# Editing a nanobody against an MqsR family toxin

The target is a type II toxin-antitoxin system MqsR family toxin from Planococcaceae.

Target sequence: MEEDEKVVALNKFQMMIRSGKRYFVRRNRNGVSHIQQLADLGITNIEEAWEIILELEVGHCVGGPQYDWDDRSLGRVVWIYKVEVNEIITYIKLKDEELIRGCVCISFHEDQP

Starting nanobody, numbered sequentially along the chain: QVQLVESGGGLVQAGGSLRLSCAASRRTSVGLIIAWFRQAPGKEREFVAKITHNPGRTTYGDSVKGRFTISRDNAEYLVYLQMDSLKPEDTAVYYCAARSPVRSSTDEDEYQYWGQGTQVTVSS

Predicted structure:
């Protein structure tokens, strides 16, 4: 069941992204802007970040389903991926908000603080 | 589908210089990691140099460090290999190769796209 859930979740995220139902959370981490977090990975804009998420594979999944710590409401689950991007291990956290914002990218930054 | 076209190969005397170019077909917003490999007759293909997307991080094979320089012009989808202080041992077919910046979870890190190669011959 775990493998099937990972496949279903990733396919759903990628379908939402392709359909334009996607939202990138623009948040600072330890004083570093989201733009700089992407730049540290060799990524110039949010659109490139979405293209990378479309290349994710089930084998990149390292966590989920989990409830978002900010949101205890009904069945909004998050999934966590780790993938090497430009030779840098990258942490990606996606939240399923199908009925609202679609695929929400909560985190996209170099793994390890 | 990415197409890669090498140019700049030729015959040069030892101690000389040559500049190879690799032109990539236009791509989407996600940039590729570009590398040069070489293969001499009867030898295995050898890694020469690679460069990541902006900012370009460079890595060199031990046999070419200090003599070769890889660079890229991302706006023109061009990658260069400047080869200085050439030796007869550098004689080989040089290949430009590309891969996604995203590493696959199921395969080793392999280059998916390859050019046809350009011959470099260094005479003594």
């Amino acid at each position: 069941m775990e493998e099937d859930e990972k496949v279903v979740a990733l396919n759903k995220f990628q379908m939402m992204i392709r359909s334009g139902k996607r939202y990138f959370v623009r948040r600072n981490r330890n004083g570093v802007s989201h733009i700089q977090q992407l730049a540290d990975l060799g990524i110039t804009n949010i659109e490139e970040a979405w293209e990378i998420i479309l290349e994710l594979e089930v084998g990149h999944c390292v966590g989920g389903p989990q409830y978002d710590w900010d949101d205890r409401s009904l069945g909004r689950v998050v999934w966590i991926y780790k993938v090497e991007v430009n030779e840098i291990i990258t942490y990606i956290k996606l939240k399923d908000e199908e009925l609202i914002r679609g695929c929400v990218c909560i985190s996209f930054h170099e793994d390890q603080p | 589908q990415v197409q890669l076209v090498e140019s700049g190969g030729g015959l040069v005397q030892a101690g000389g210089s040559l500049r190879l170019s690799c032109a990539a077909s236009r791509r989407t917003s996600v940039g590729l990691i570009i590398a040069w490999f070489r293969q001499a007759p009867g030898k295995e293909r050898e890694f020469v140099a690679k460069i990541t997307h902006n900012p370009g991080r460079t890595t060199y094979g031990d046999s070419v460090k200090g003599r070769f320089t890889i660079s890229r012009d991302n706006a023109e989808y061009l990658v260069y290999l400047q080869m200085d202080s050439l030796k007869p041992e550098d004689t080989a077919v040089y290949y430009c190769a590309a891969r996604s910046p995203v590493r696959s979870s199921t395969d080793e890190d392999e280059y998916q796209y390859w050019g046809q190669g350009t011959q470099v011959t260094v005479s003594s």

Every structure and outcome here comes from computation, with no laboratory measurement behind it.

## CDR1, CDR2 and the CDR3 serines

Does a mutant changing the binder's valine 30 to proline and serine 104 to alanine outperform the starting design? No, predicted binding is on par, and the starting design remains the parent, the base for further edits. In CDR1, Val30 rests against the target's Glu51, whereas proline meets Glu48 and Ile52, and the neighboring Gly31 gains a backbone hydrogen bond to Glu48. In CDR3, alanine gives up Ser104's hydrogen bond to the target's Glu57. Gains and losses may cancel.

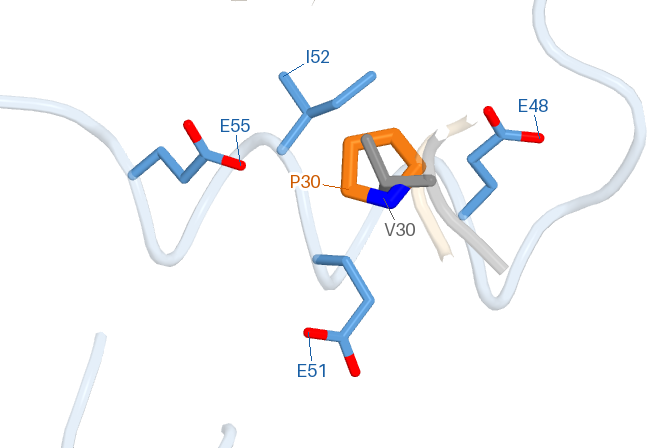
Valine 30 to proline near Glu48, Glu51 and Ile52, with the old side chain gray, the new one orange and target residues blue. Dashes in these pictures mark polar contacts in a single prediction; the text counts only contacts that most of the models share.

Would changing threonine 52 to valine and serine 105 to alanine make the binder stick better? Yes, predicted binding improves, and both edits enter the parent. In CDR2, Thr52 only grazes the target's Asn86 and Glu87, while the similarly shaped but nonpolar valine settles against Asn86. Ala105 loses serine's side-chain hydrogen bond to the target's Glu57 but keeps the backbone bonds to Glu57 and His60, nestling against both and Gly59. The binder's Arg57 also loses contact with the target's Ile88. This mutant alone cannot say which edit helps.

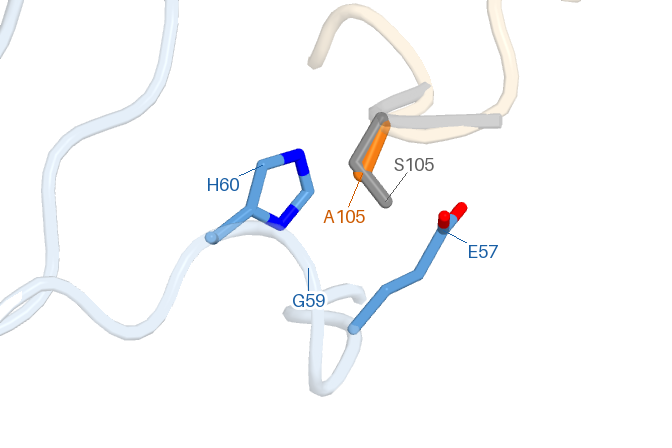
Serine 105 to alanine beside the target's Glu57, Gly59 and His60.

How does serine 104 to asparagine alter the interaction? It is predicted to diminish it greatly, so serine stays. The parent's Ser104 hydrogen bonds to the target's Glu57, but the mutant has no reliable modelled pose. Asparagine can also donate hydrogen bonds, and alanine was tolerated in the earlier pair without one, so extra size is the likelier problem.

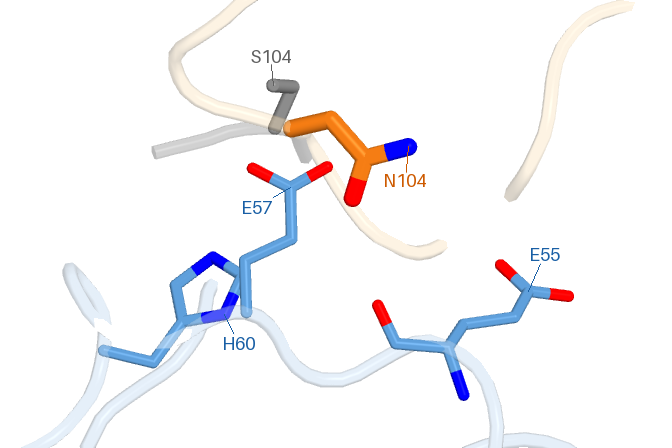
Serine 104 to asparagine near the target's Glu55, Glu57 and His60.

Does serine 104 to tyrosine strengthen binding? No, predicted binding gets much weaker, and the edit is dropped. Again, no dependable pose emerges. Tyrosine keeps a hydroxyl but carries it on a large ring, far from where serine reaches the target's Glu57. All three replacements fit the idea that this position needs something small.

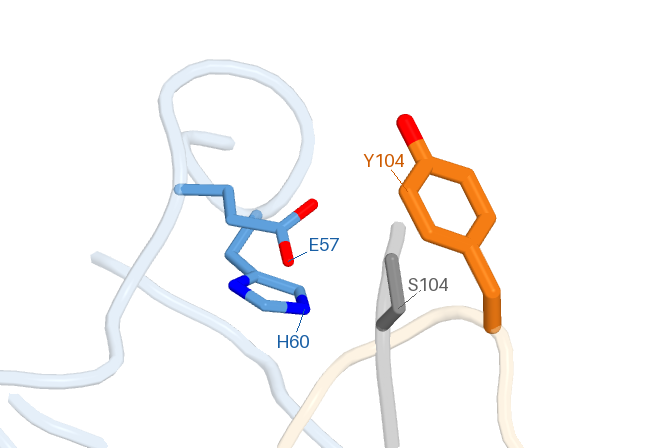
Serine 104 to tyrosine, overlaid on the parent's pose beside the target's Glu57 and His60.

## CDR2 near the target's Gly42

Is proline 55 to leucine worth making? Probably, yes: a gain in binding is predicted, and the parent takes up leucine. Pro55 has no consistent contact with the target, whereas the longer leucine lies against its Leu41 and Gly42. The binder's Asn54 also gains a hydrogen bond to the Gly42 backbone. Added nonpolar contact plausibly helps, and removing proline's rigid ring may let the loop settle closer.

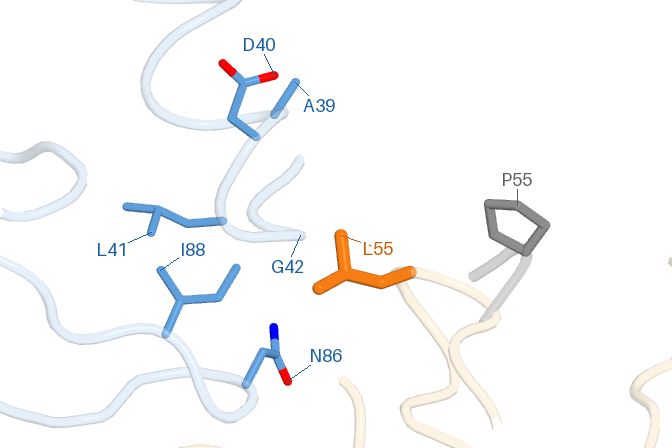
Proline 55 to leucine near the target's Leu41 and Gly42, with the old binder overlaid on the new pose.

## CDR3 and the contacts around Asn86

Does the alanine 105 to glycine mutant outperform the parent? No, it is predicted to underperform by a wide margin, and alanine stays. Ala105 makes backbone hydrogen bonds to the target's Glu57 and His60 and fits against them and Gly59. Glycine merely brushes Glu57, and the binder's Ser104 loses its bond to that residue too. Serine and alanine both hold this spot, so a small side chain probably supplies packing and restrains the backbone in a way glycine cannot.

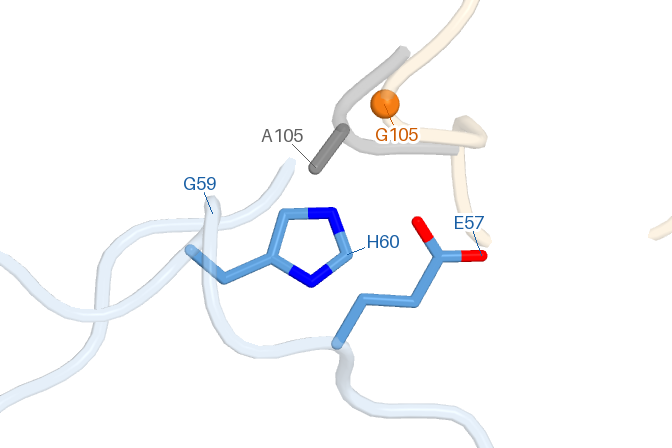
Alanine 105 to glycine beside the target's Glu57, Gly59 and His60.

Would arginine 99 to tyrosine make the binder stick better? No, predicted binding becomes far worse, so the parent keeps arginine. This CDR3 residue has only marginal contact with the target's Glu84 and Glu87, yet the mutant cannot be placed with confidence. Such light contact hardly explains the drop. Arginine's positive charge may matter near two acidic side chains even without close pairing, or the ring may disturb the loop.

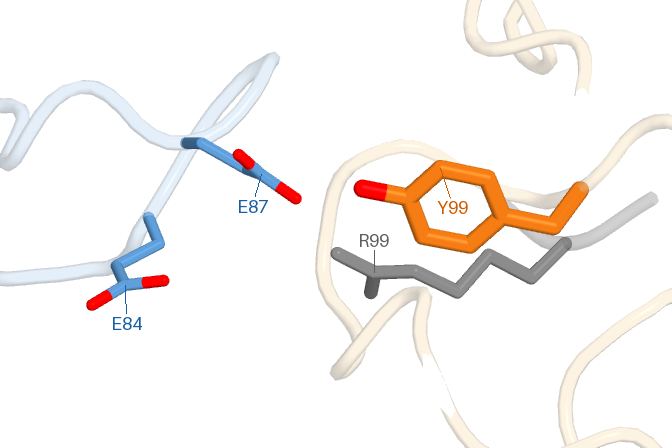
Arginine 99 to tyrosine near the target's Glu84 and Glu87.

What do lysine 50 to proline and proline 101 to glycine together do to the interaction? They sharply diminish it in the prediction, and neither is kept. In the parent, Lys50 forms a salt bridge with the target's Glu87, while Pro101 leans on the target's Asn86 and shares a backbone hydrogen bond with it. The mutant has no trustworthy pose. Proline removes the charge at 50 and could distort the strand there, while glycine could loosen CDR3. Either might be responsible.

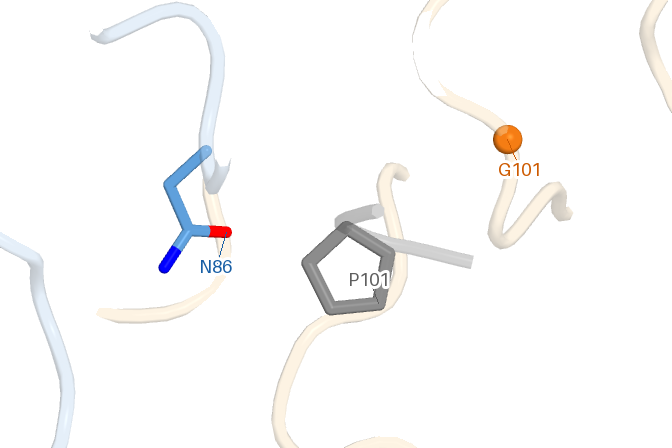
Proline 101 to glycine, overlaid on the parent's pose beside the target's Asn86.

Does pairing isoleucine 33 to leucine with serine 100 to threonine strengthen binding? No, modelled binding is much weaker, and the parent is unchanged. In CDR1, Leu33 presses against the target's Asn86 and Glu87, which isoleucine only skims. In CDR3, Thr100 loses Ser100's hydrogen bond to the target's Glu55, perhaps because its extra methyl turns the hydroxyl away. The lost bond is a plausible cause, but leucine could also be crowding its neighbors.

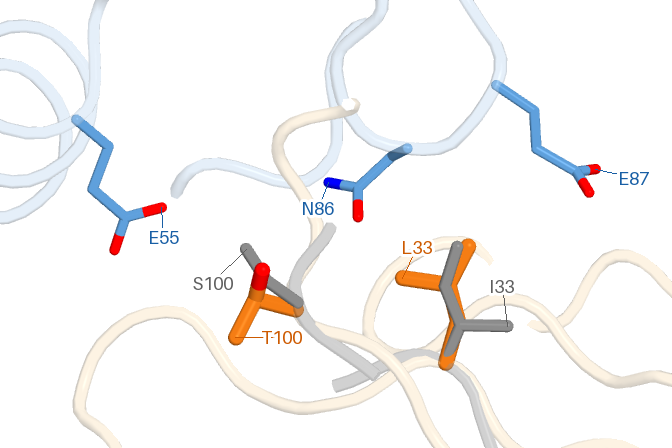
Isoleucine 33 to leucine and serine 100 to threonine, with the target's Glu55, Asn86 and Glu87.

Is it worth combining arginine 99 to tyrosine with proline 101 to glycine? Probably not: binding is predicted to fall steeply, and both are discarded. The edits remove the charge near the target's Glu84 and Glu87 and the ring that sits against its Asn86, and no reliable pose results. Tyr99 causes a large drop alone, so this says little about glycine.

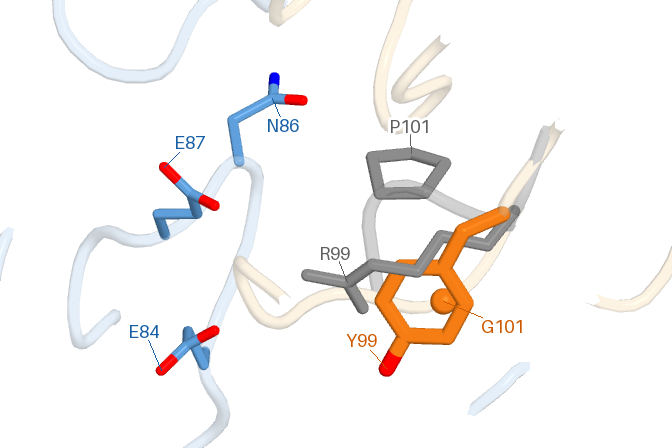
Arginine 99 to tyrosine and proline 101 to glycine, overlaid on the parent's pose with the target's Glu84, Asn86 and Glu87.

Does the arginine 57 to histidine mutant outperform the parent? No, predicted performance is on par, and arginine stays. The binder's Arg57, in CDR2, hydrogen bonds to the backbone of the target's Asn86, while the shorter histidine makes no lasting contact. That bond seems dispensable, perhaps because a flexible side chain pays for it in lost freedom.

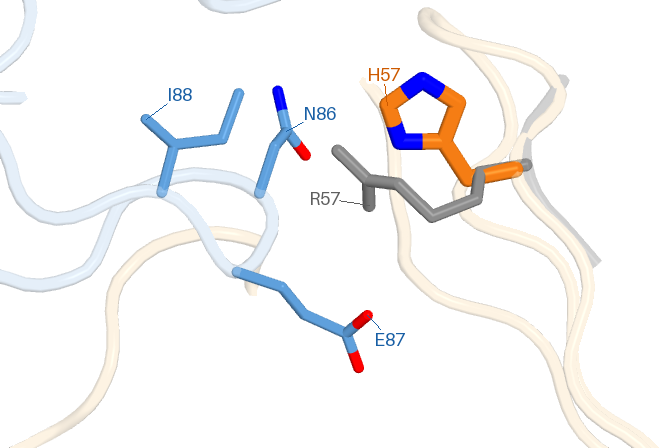
Arginine 57 to histidine near the target's Asn86, Glu87 and Ile88.

Would proline 101 to valine plus valine 102 to asparagine make the binder stick better? No, predicted binding is far worse, and neither edit carries forward. The parent's Pro101 holds the target's Asn86, and Val102 lies against Ile52 and Glu55 on a target helix. The mutant's placement is too uncertain to read contacts from. Losing proline's rigidity could hurt, as could putting a polar amide against isoleucine, and the two effects cannot be separated.

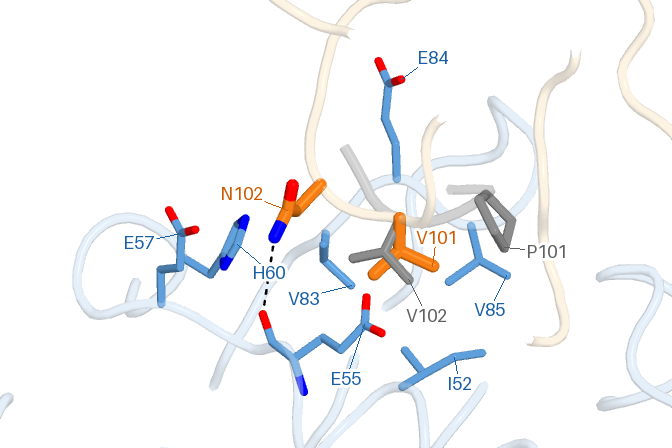
Proline 101 to valine and valine 102 to asparagine, with target residues including Ile52, Glu55 and Glu84.

## The CDR2 tip and the patch at His60

How does asparagine 54 to arginine alter the interaction? It is predicted to enhance it, and this mutant becomes the parent. Asn54 touches the target's Gly42 and hydrogen bonds to its backbone. Arginine preserves both contacts and adds a salt bridge to the target's Glu48, while the binder's Leu55 gains contact with Asn86. A long, positive side chain appears to suit this spot because it can serve both the backbone and the nearby acid.

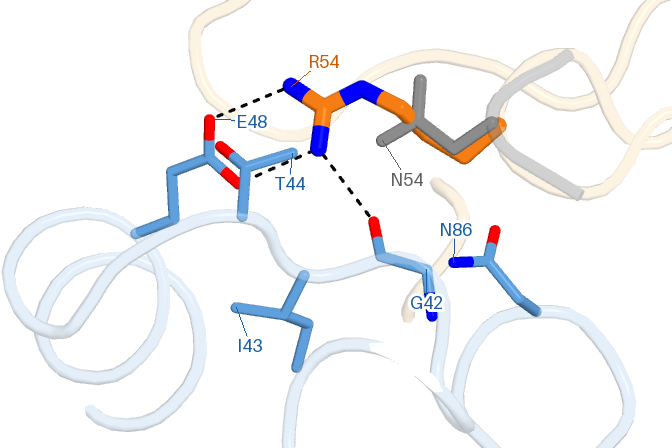
Asparagine 54 to arginine, with target residues including Gly42, Glu48 and Asn86.

Does returning alanine 105 to serine strengthen binding? No, predicted binding stays about the same, so alanine remains. Serine restores the side-chain hydrogen bond to the target's Glu57 and keeps the packing and the backbone bonds to Glu57 and His60. The hydroxyl apparently adds little. This hints that Val52 drove the earlier paired gain, though the parent has changed since then.

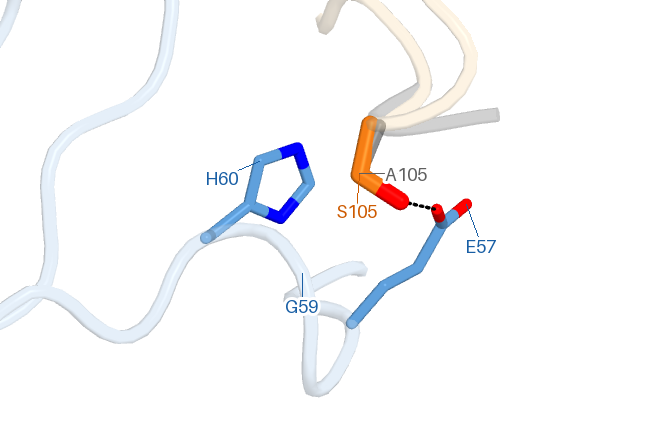
Alanine 105 to serine beside the target's Glu57, Gly59 and His60.

Is arginine 54 to leucine worth making? Probably not: a large fall in binding is predicted, and arginine is retained. Leucine still touches the target's Gly42 but can form neither the hydrogen bond to its backbone nor the salt bridge to Glu48. The binder's Leu55 also loses contact with Asn86. Comparing asparagine, arginine and leucine suggests that this position needs a hydrogen bond donor, with positive charge a further benefit.

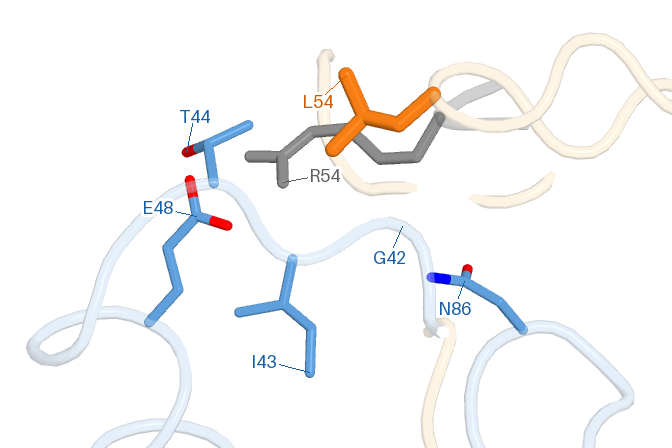
Arginine 54 to leucine, with target residues including Gly42, Glu48 and Asn86.

Does the histidine 53 to leucine mutant outperform the parent? Yes, it is predicted to bind better, and the edit is kept. Neither side chain makes persistent contact with the target, so the contacts do not explain the gain. An effect on the shape of CDR2 is possible but unproven.

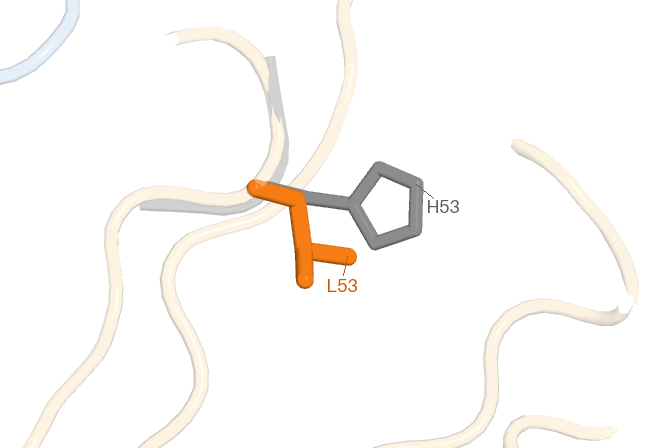
Histidine 53 to leucine, with no target residue close enough to be drawn.

## What this target wants

The best design carries threonine 52 to valine, histidine 53 to leucine, asparagine 54 to arginine, proline 55 to leucine and serine 105 to alanine. It is predicted to bind far better than the starting design, with a confidently modelled interface.

Its sequence: QVQLVESGGGLVQAGGSLRLSCAASRRTSVGLIIAWFRQAPGKEREFVAKIVLRLGRTTYGDSVKGRFTISRDNAEYLVYLQMDSLKPEDTAVYYCAARSPVRSATDEDEYQYWGQGTQVTVSS

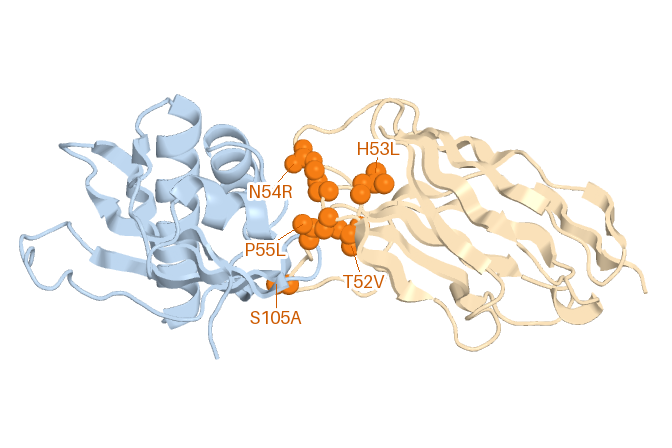
The whole final complex, with the target pale blue, the binder pale orange and side chains that differ from the start as orange spheres.

The predictions favor positive charges facing this target's glutamates. In the best design, the binder's Arg54 pairs with Glu48, Lys50 with Glu87, Arg103 with Glu84, and Arg99 with both Glu84 and Glu87. Of these, only positions 54 and 99 were edited alone, and Arg103 was never changed.

In CDR2, they favor nonpolar Val52 and Leu55 against the target's Asn86 region, a hydrogen bond donor at 54 for the Gly42 backbone, and leucine at 53. The binder's Arg57 appears less important.

In CDR3, they favor keeping Ser100 bonded to the target's Glu55, Pro101 against Asn86 and Val102 against Ile52, although that evidence comes from paired edits. By the target's Glu57 and His60, small side chains fare best: serine at 104, and alanine or serine at 105. The edits to avoid, on these predictions, are larger residues at 104, glycine at 105, tyrosine at 99 and leucine at 54.